Interviewer: The target is ribonuclease VapC from Sphingomonas: MILLDTHVVIWAVIADPHLGEQARAAIRQDRDRRISAMVAWEVAMLARKRRLAFSIPVETWLDRAMIALEARDVPVSREIAQEAGGLPDDVHGDPGDRIMVATARQTGAMLITADRKILAYAAAGHLNAIDARA

The starting binder is a nanobody, numbered sequentially along its chain: QVQLQESGGGLVQPGGSLRLSCTASESINKLNFIGWYRQISGKERELVARIYIIIGSTDYSDSVKGRFTITRDNTKNTVYLQMNSLKRGDTAVYYCNAKRPLAPDDDEIWGQGTQVTVSS

Folding the sequences together gives this model.
């Protein structure tokens, strides 16, 4: 089970070379691909801030991304939200980062991310993660 | 494995028009992008036009902007290149090109090419 961070979804969709070949290979080999509902929020915010140029509605973009990546949604449950608020040690993340970490912990998924703070938290043994740039 | 088949190449006079077609063996909705490159004799392949399927945008090289238009027909898994106001410098082999999400760096998909000749 692989959980894709927001930038990983964006980079995969636009064929951005920041998504490294080792990360792409890891995702190809695992057919159980998951995307948090938090990704939808982050993509909508990037579009509103004009950090991601869209020529189609955000909803259409998200639907097409799910189809293209053959991925399934993971909702932000109460259990995920509660764990995100109470994560051990100081992960130094915004609510979105904390929800992503809690989702990976609750599902047992391998998180694919370029976030250095999340990668350090994983190296400390708090979740499984792969560097998206590798 | 996605296969691409081009058609519509040929001989045309300067100022004339052609429409190229590229049909994919699978749904184009599963692609990052699909579009056209060309190879002018003695030069490297260069981008002509591309549709980014998921973001819904198009990209054109500066040399064809305003003259060429890329469109798609999802029901036929086909993209078209409408080429208007053709010039002798547009003479090339035109290749359909695509990429799947997460594909290895060396695994872009190419058609066999179709010759376009602009000559009086």
């Amino acid at each position: 089970m692989i959980l894709l961070d927001t930038h990983v979804v964006i980079w995969a969709v636009i064929a951005d070379p920041h998504l490294g070949e080792q990360a792409r290979a890891a995702i190809r080999q695992d057919r159980d691909r998951r995307i948090s509902a938090m990704v939808a929020w982050e993509v909508a915010m990037l579009a509103r801030k004009r950090r991601l140029a869209f020529s189609i509605p955000v909803e259409t973009w998200l639907d097409r991304a799910m189809i293209a990546l053959e991925a399934r949604d993971v909702p932000v449950s109460r259990e995920i939200a509660q764990e995100a608020g109470g994560l051990p040690d100081d992960v130094h993340g915004d609510p979105g980062d904390r929800i992503m970490v809690a989702t990976a912990r609750q599902t047992g998924a391998m998180l694919i991310t370029a976030d250095r703070k999340i990668l350090a938290y994983a190296a400390a043994g708090h979740l499984n993660a792969i560097d998206a740039r590798a | 494995q996605v296969q691409l088949q081009e058609s519509g190449g040929g001989l045309v006079q300067p100022g004339g028009s052609l429409r190229l077609s590229c049909t994919a063996s699978e749904s184009i909705n599963k692609l990052n992008f699909i579009g056209w490159y060309r190879q002018i004799s003695g030069k490297e392949r260069e981008l002509v036009a591309r549709i980014y399927i998921i973001i819904g945008s198009t990209d054109y090289s500066d040399s064809v902007k305003g003259r060429f238009t890329i469109t798609r027909d999802n029901t036929k898994n086909t993209v078209y290149l409408q080429m208007n106001s053709l010039k002798r410098g547009d003479t090339a082999v035109y290749y359909c090109n695509a990429k799947r999400p997460l594909a290895p760096d060396d695994d872009e998909i190419w058609g066999q090419g179709t010759q376009v000749t602009v000559s009086s």

Designer: Every structure and every verdict on binding here is computed, not measured.

Interviewer: What does Ile54Val do in the binder's CDR2?

Designer: Predicted affinity increases, and this design becomes the incumbent. The starting nanobody cannot be placed reliably, whereas Val54 nestles against the target's Val13, Trp61, Arg64 and Ala65, with a backbone hydrogen bond to Arg64. Being one carbon smaller may let it fit between these helical residues.

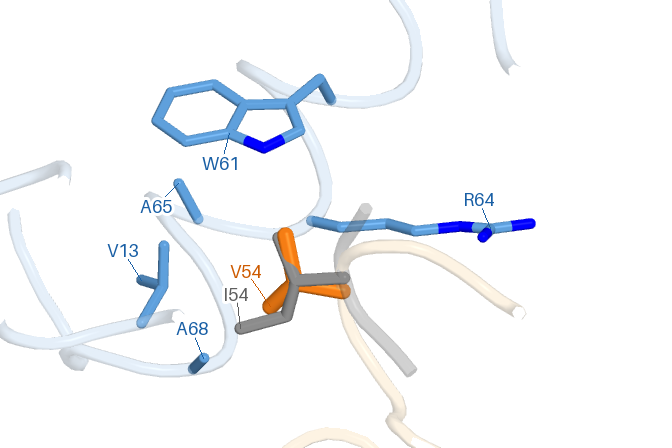
Ile54Val, with the old side chain gray, the new one orange, and target Val13, Trp61, Arg64 and Ala65 blue. In every panel, a dashed line is a polar contact in that particular model; a bond that most other predictions lack is treated as absent in the text.

Interviewer: And Ile55Tyr next door?

Designer: It brings a predicted gain and is kept. Isoleucine only grazes the target, while tyrosine rests against target Ile14, Phe54 and Trp61. A broad ring probably suits this partly aromatic patch.

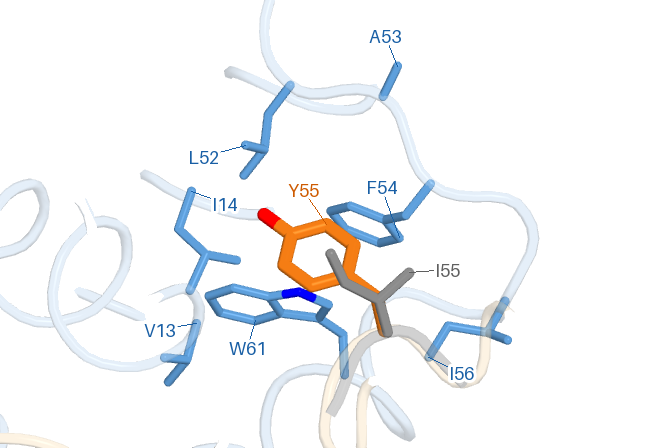
Ile55Tyr beside target Ile14, Phe54 and Trp61.

Interviewer: What about Val54Ile, with that tyrosine in place?

Designer: Computed binding goes down sharply. Valine's seat on target Val13, Trp61, Arg64 and Ala65 gives way to an uncertain placement of the whole binder, suggesting little room to spare. Val54 stays.

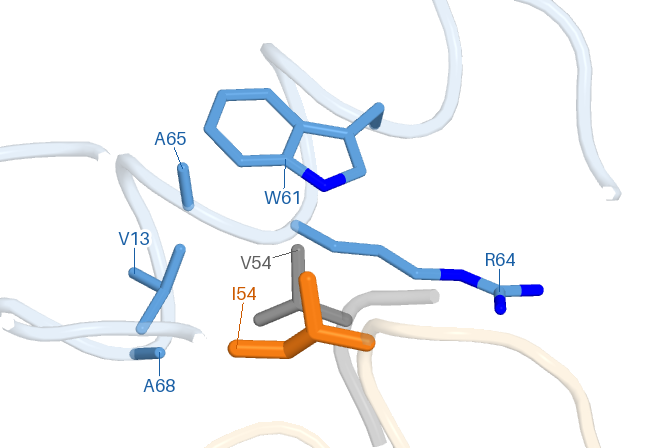
Val54Ile among target Val13, Trp61, Arg64 and Ala65.

Interviewer: How does Ile53Trp fare?

Designer: The calculation disfavors it. Isoleucine brushes target Arg64, while tryptophan lies against it and forms a backbone hydrogen bond. A potentially repulsive approach between that arginine and the binder's framework Arg72 also disappears. These contacts look helpful and do not explain the loss.

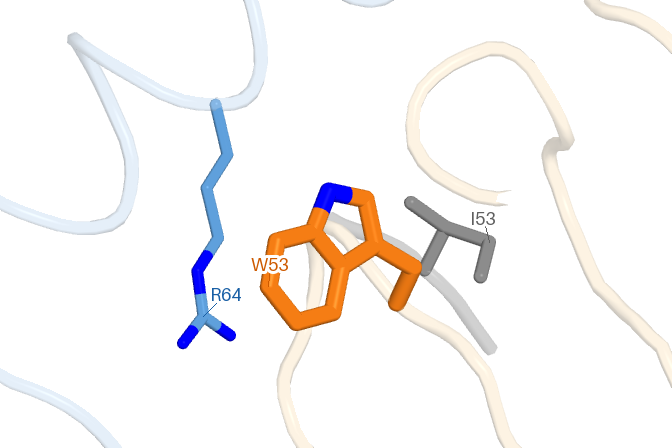
Ile53Trp next to target Arg64.

Interviewer: In CDR3, what comes of Arg100Leu?

Designer: A large predicted loss. Arginine skims target Glu70, and leucine finds no lasting partner. Binder Lys30 stops packing against Glu70, and hydrogen bonds to target Ala12 and Arg24 vanish, while CDR2 gains backbone bonds to target Ser55. The binder seems to shift as a whole.

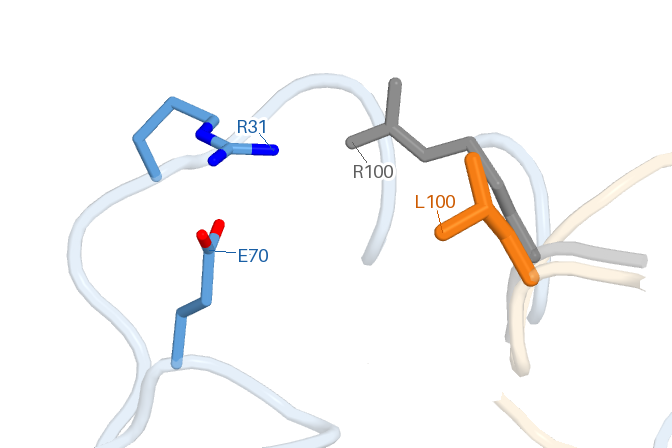
Arg100Leu with target Arg31 and Glu70.

Interviewer: Back in CDR2, what about Tyr55Leu?

Designer: Predicted affinity decreases. Leucine makes a backbone hydrogen bond to target Ser55 but gives up the ring's contacts with Ile14, Phe54 and Trp61. Being hydrophobic is apparently not enough here.

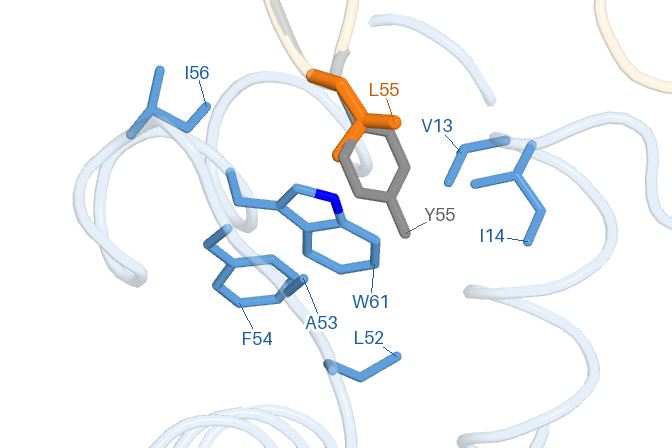
Tyr55Leu near target Ile14, Phe54 and Trp61.

Interviewer: And Lys30Ile in CDR1?

Designer: Computed binding goes down. Lysine lies along target Glu70 and forms a salt bridge with it. Isoleucine only brushes target Ile67 and Ala68, so the missing charge pair is the likely cost.

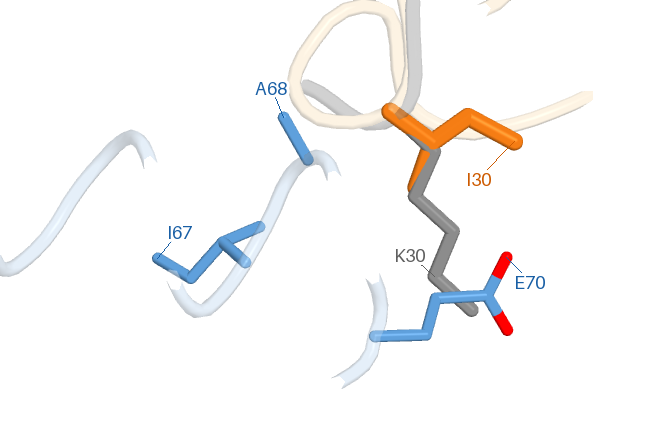
Lys30Ile with target Ile67, Ala68 and Glu70.

Interviewer: What happens with Gly56Leu in CDR2?

Designer: It is strongly disfavored by the calculation. Glycine hardly meets target Arg64. Leucine reaches target Ile56, but binder Tyr55 loses target Phe54 and Trp61, and binder Leu102 leaves target Arg24. The added bulk may dislodge the neighboring ring.

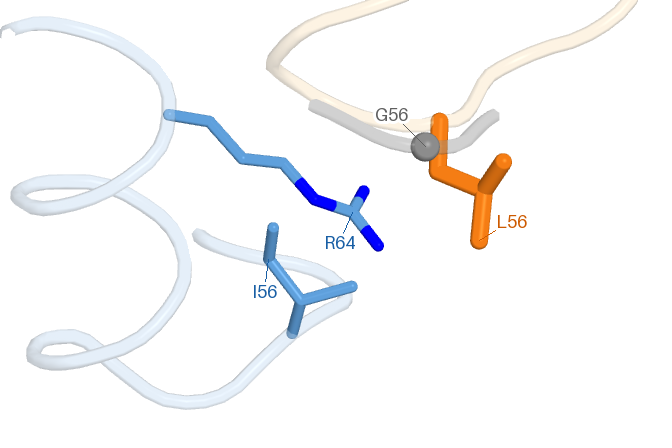
Gly56Leu beside target Ile56 and Arg64.

Interviewer: How does the round with Leu102Gln/Asp105Asn in CDR3 go?

Designer: Predicted affinity decreases steeply, and no reliable binding arrangement emerges. In the incumbent, Leu102 sits against target Arg24 and Ile27, while Asp105 forms a salt bridge with Arg24 despite the target's acidic Glu21 nearby. A hydrophobic side chain and a charge go together, so neither can be blamed alone.

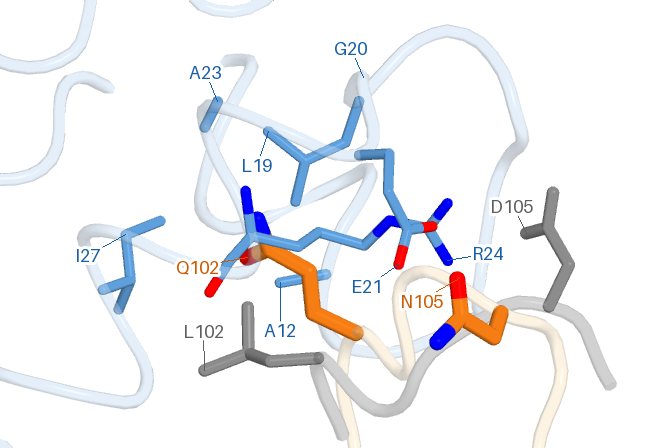
Leu102Gln/Asp105Asn laid onto the earlier design's pose, with target Glu21, Arg24 and Ile27.

Interviewer: And Tyr55Val/Ala103Glu?

Designer: The pair gives a predicted loss. Valine trades the ring's packing for a backbone hydrogen bond to target Ser55. In CDR3, Glu103 gains a salt bridge to target Arg28, but target Arg24 loses its backbone bond with binder Ala103 and its packing with Leu102. The two changes' shares cannot be separated.

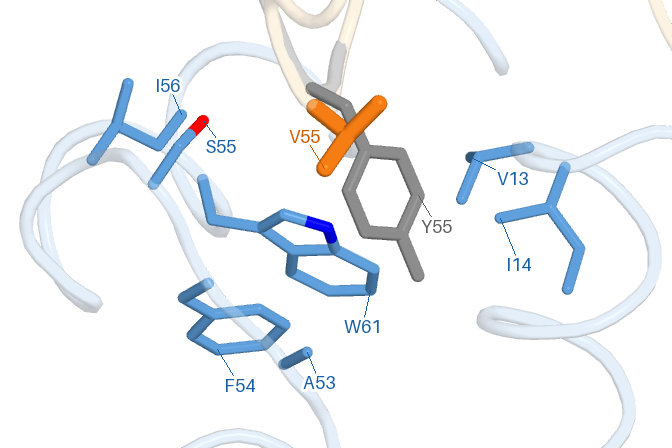
Tyr55Val with target Ile14, Phe54, Ser55 and Trp61.

Interviewer: What does Arg100Tyr do?

Designer: Computed binding goes down. The light touch on target Glu70 disappears with no stable replacement, and binder Leu102 moves its packing from target Arg24 to Arg28. Since leucine also loses at position 100, arginine may help through its charge or by shaping the loop.

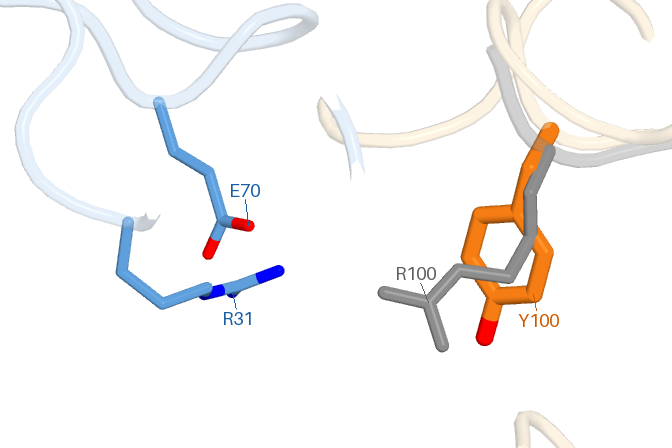
Arg100Tyr near target Arg31 and Glu70.

Interviewer: What about Leu102Ala by itself?

Designer: The predicted loss is large, and the binder can no longer be positioned with confidence. Leucine leans on target Arg24 and Ile27, with a backbone hydrogen bond to Arg28. Alanine could make the same backbone bond, so the larger side chain probably anchors CDR3.

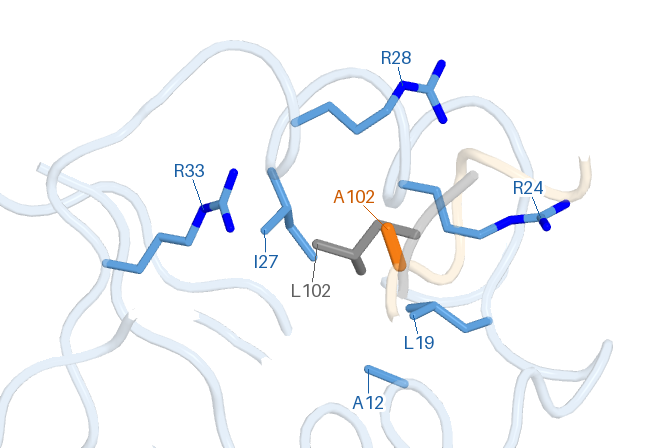
Leu102Ala laid onto the earlier design's pose, with target Arg24, Ile27 and Arg28.

Interviewer: How does Lys30Arg/Pro101Val compare with the incumbent?

Designer: The calculation favors it, and both changes carry forward. Arg30 preserves lysine's packing and salt bridge with target Glu70. Val101 keeps proline's contact with target Ala68 and adds Leu69. Wider hydrophobic coverage may help, but no variant isolates either change.

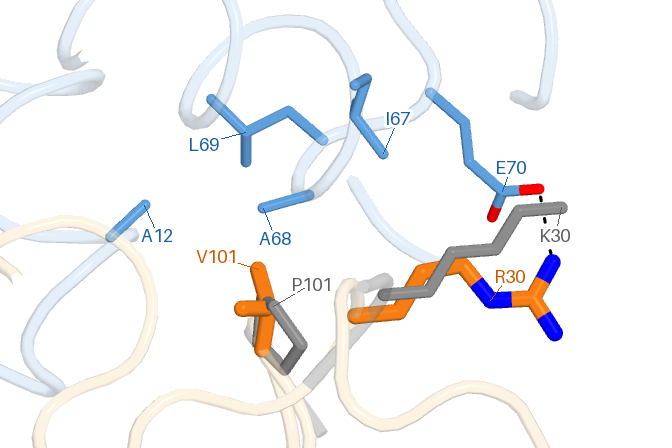
Lys30Arg/Pro101Val beside target Ala68, Leu69 and Glu70.

Interviewer: And Tyr55Asp?

Designer: Predicted affinity decreases greatly. Aspartate hydrogen-bonds to target Ser55 and meets Ile56, but abandons Ile14, Phe54 and Trp61. Binder Lys99 also loses target Ala15. A short, charged side chain seems poorly matched to the nonpolar surface that tyrosine covers.

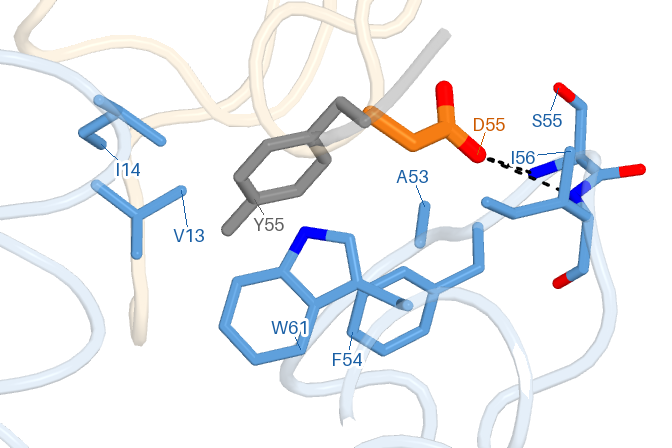
Tyr55Asp with target Ile14, Phe54, Ser55, Ile56 and Trp61.

Interviewer: In CDR1, what follows from Asn32Ala?

Designer: Computed binding goes up, making this the new incumbent. Asparagine hydrogen-bonds to the backbone of target Ala12 and Val13 and touches Ala15. Alanine gives up those bonds but fits against both Ile14 and Ala15, while binder Val101 gains target Val13. Closer nonpolar packing may outweigh hydrogen bonds whose partners must first shed water.

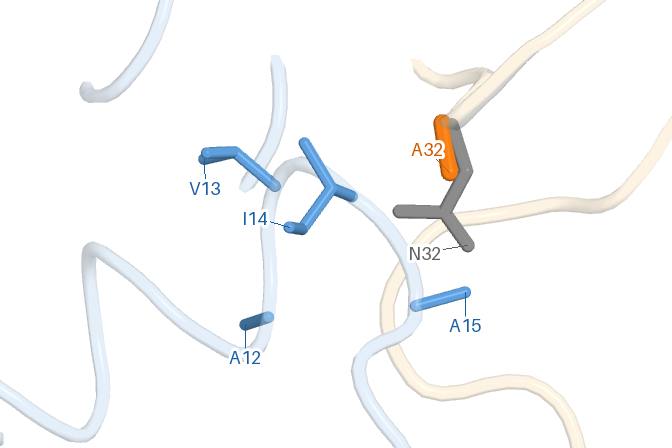
Asn32Ala beside target Ala12, Val13, Ile14 and Ala15.

Interviewer: What about Ala32Gln/Tyr52His?

Designer: It produces a large predicted loss. Glutamine bonds to the backbone of target Ala12 and still meets Ala15, but both changed positions lose target Ile14, leaving histidine without a consistent partner. Binder Val101 also loses target Ala12 and Val13, and binder Lys99 loses Ala15. Either change could be loosening this patch.

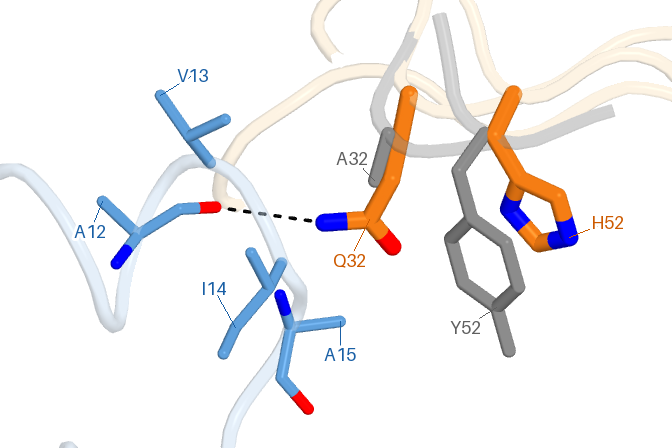
Ala32Gln/Tyr52His with target Ala12, Val13, Ile14 and Ala15.

Interviewer: And Tyr52Asn alone?

Designer: It is disfavored by the calculation, so Tyr52 stays. This CDR2 ring rests on target Ile14, whereas asparagine holds no lasting contact. A new backbone hydrogen bond from binder Tyr55 to target Ser55 apparently cannot compensate.

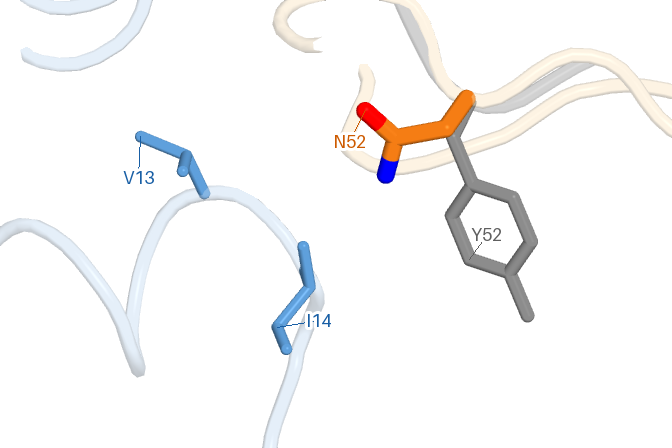
Tyr52Asn near target Val13 and Ile14.

Interviewer: Which design is best overall?

Designer: The one carrying Lys30Arg/Asn32Ala/Ile54Val/Ile55Tyr/Pro101Val. Its predicted binding is far better than the starting design's, and its interface is modelled with confidence. Its sequence is: QVQLQESGGGLVQPGGSLRLSCTASESINRLAFIGWYRQISGKERELVARIYIVYGSTDYSDSVKGRFTITRDNTKNTVYLQMNSLKRGDTAVYYCNAKRVLAPDDDEIWGQGTQVTVSS

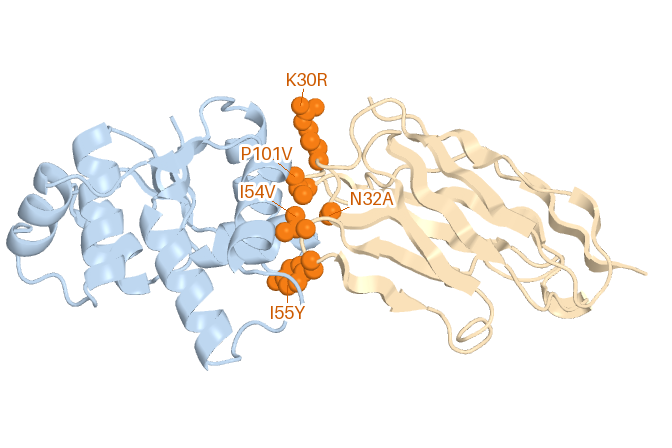
The whole final complex, with the target pale blue, the binder pale orange and side chains that differ from the start as orange spheres.

Interviewer: What does this target want from a binder?

Designer: The predictions favor closely fitted hydrophobic packing flanked by salt bridges. In CDR2, that means valine at 54 against target Val13, Trp61, Arg64 and Ala65, tyrosine at 52 on target Ile14, and tyrosine at 55 across target Val13, Ile14, Phe54 and Trp61. In CDR1, they favor a small side chain at 32 and a positive one at 30, facing target Glu70.

In CDR3, the preferred design keeps Arg100, spreads Val101 over target Ala12, Val13, Ala68 and Leu69, and sets Leu102 against target Ile27 and Leu69. Binder Asp105 pairs with target Arg24, though its separate worth is untested.

The calculations argue against extra bulk at binder positions 53, 54 and 56, replacing either tyrosine, shortening Leu102, or removing the charge at 30 or 100. They also disfavor the variants that gain a hydrogen bond or salt bridge while giving up nonpolar packing.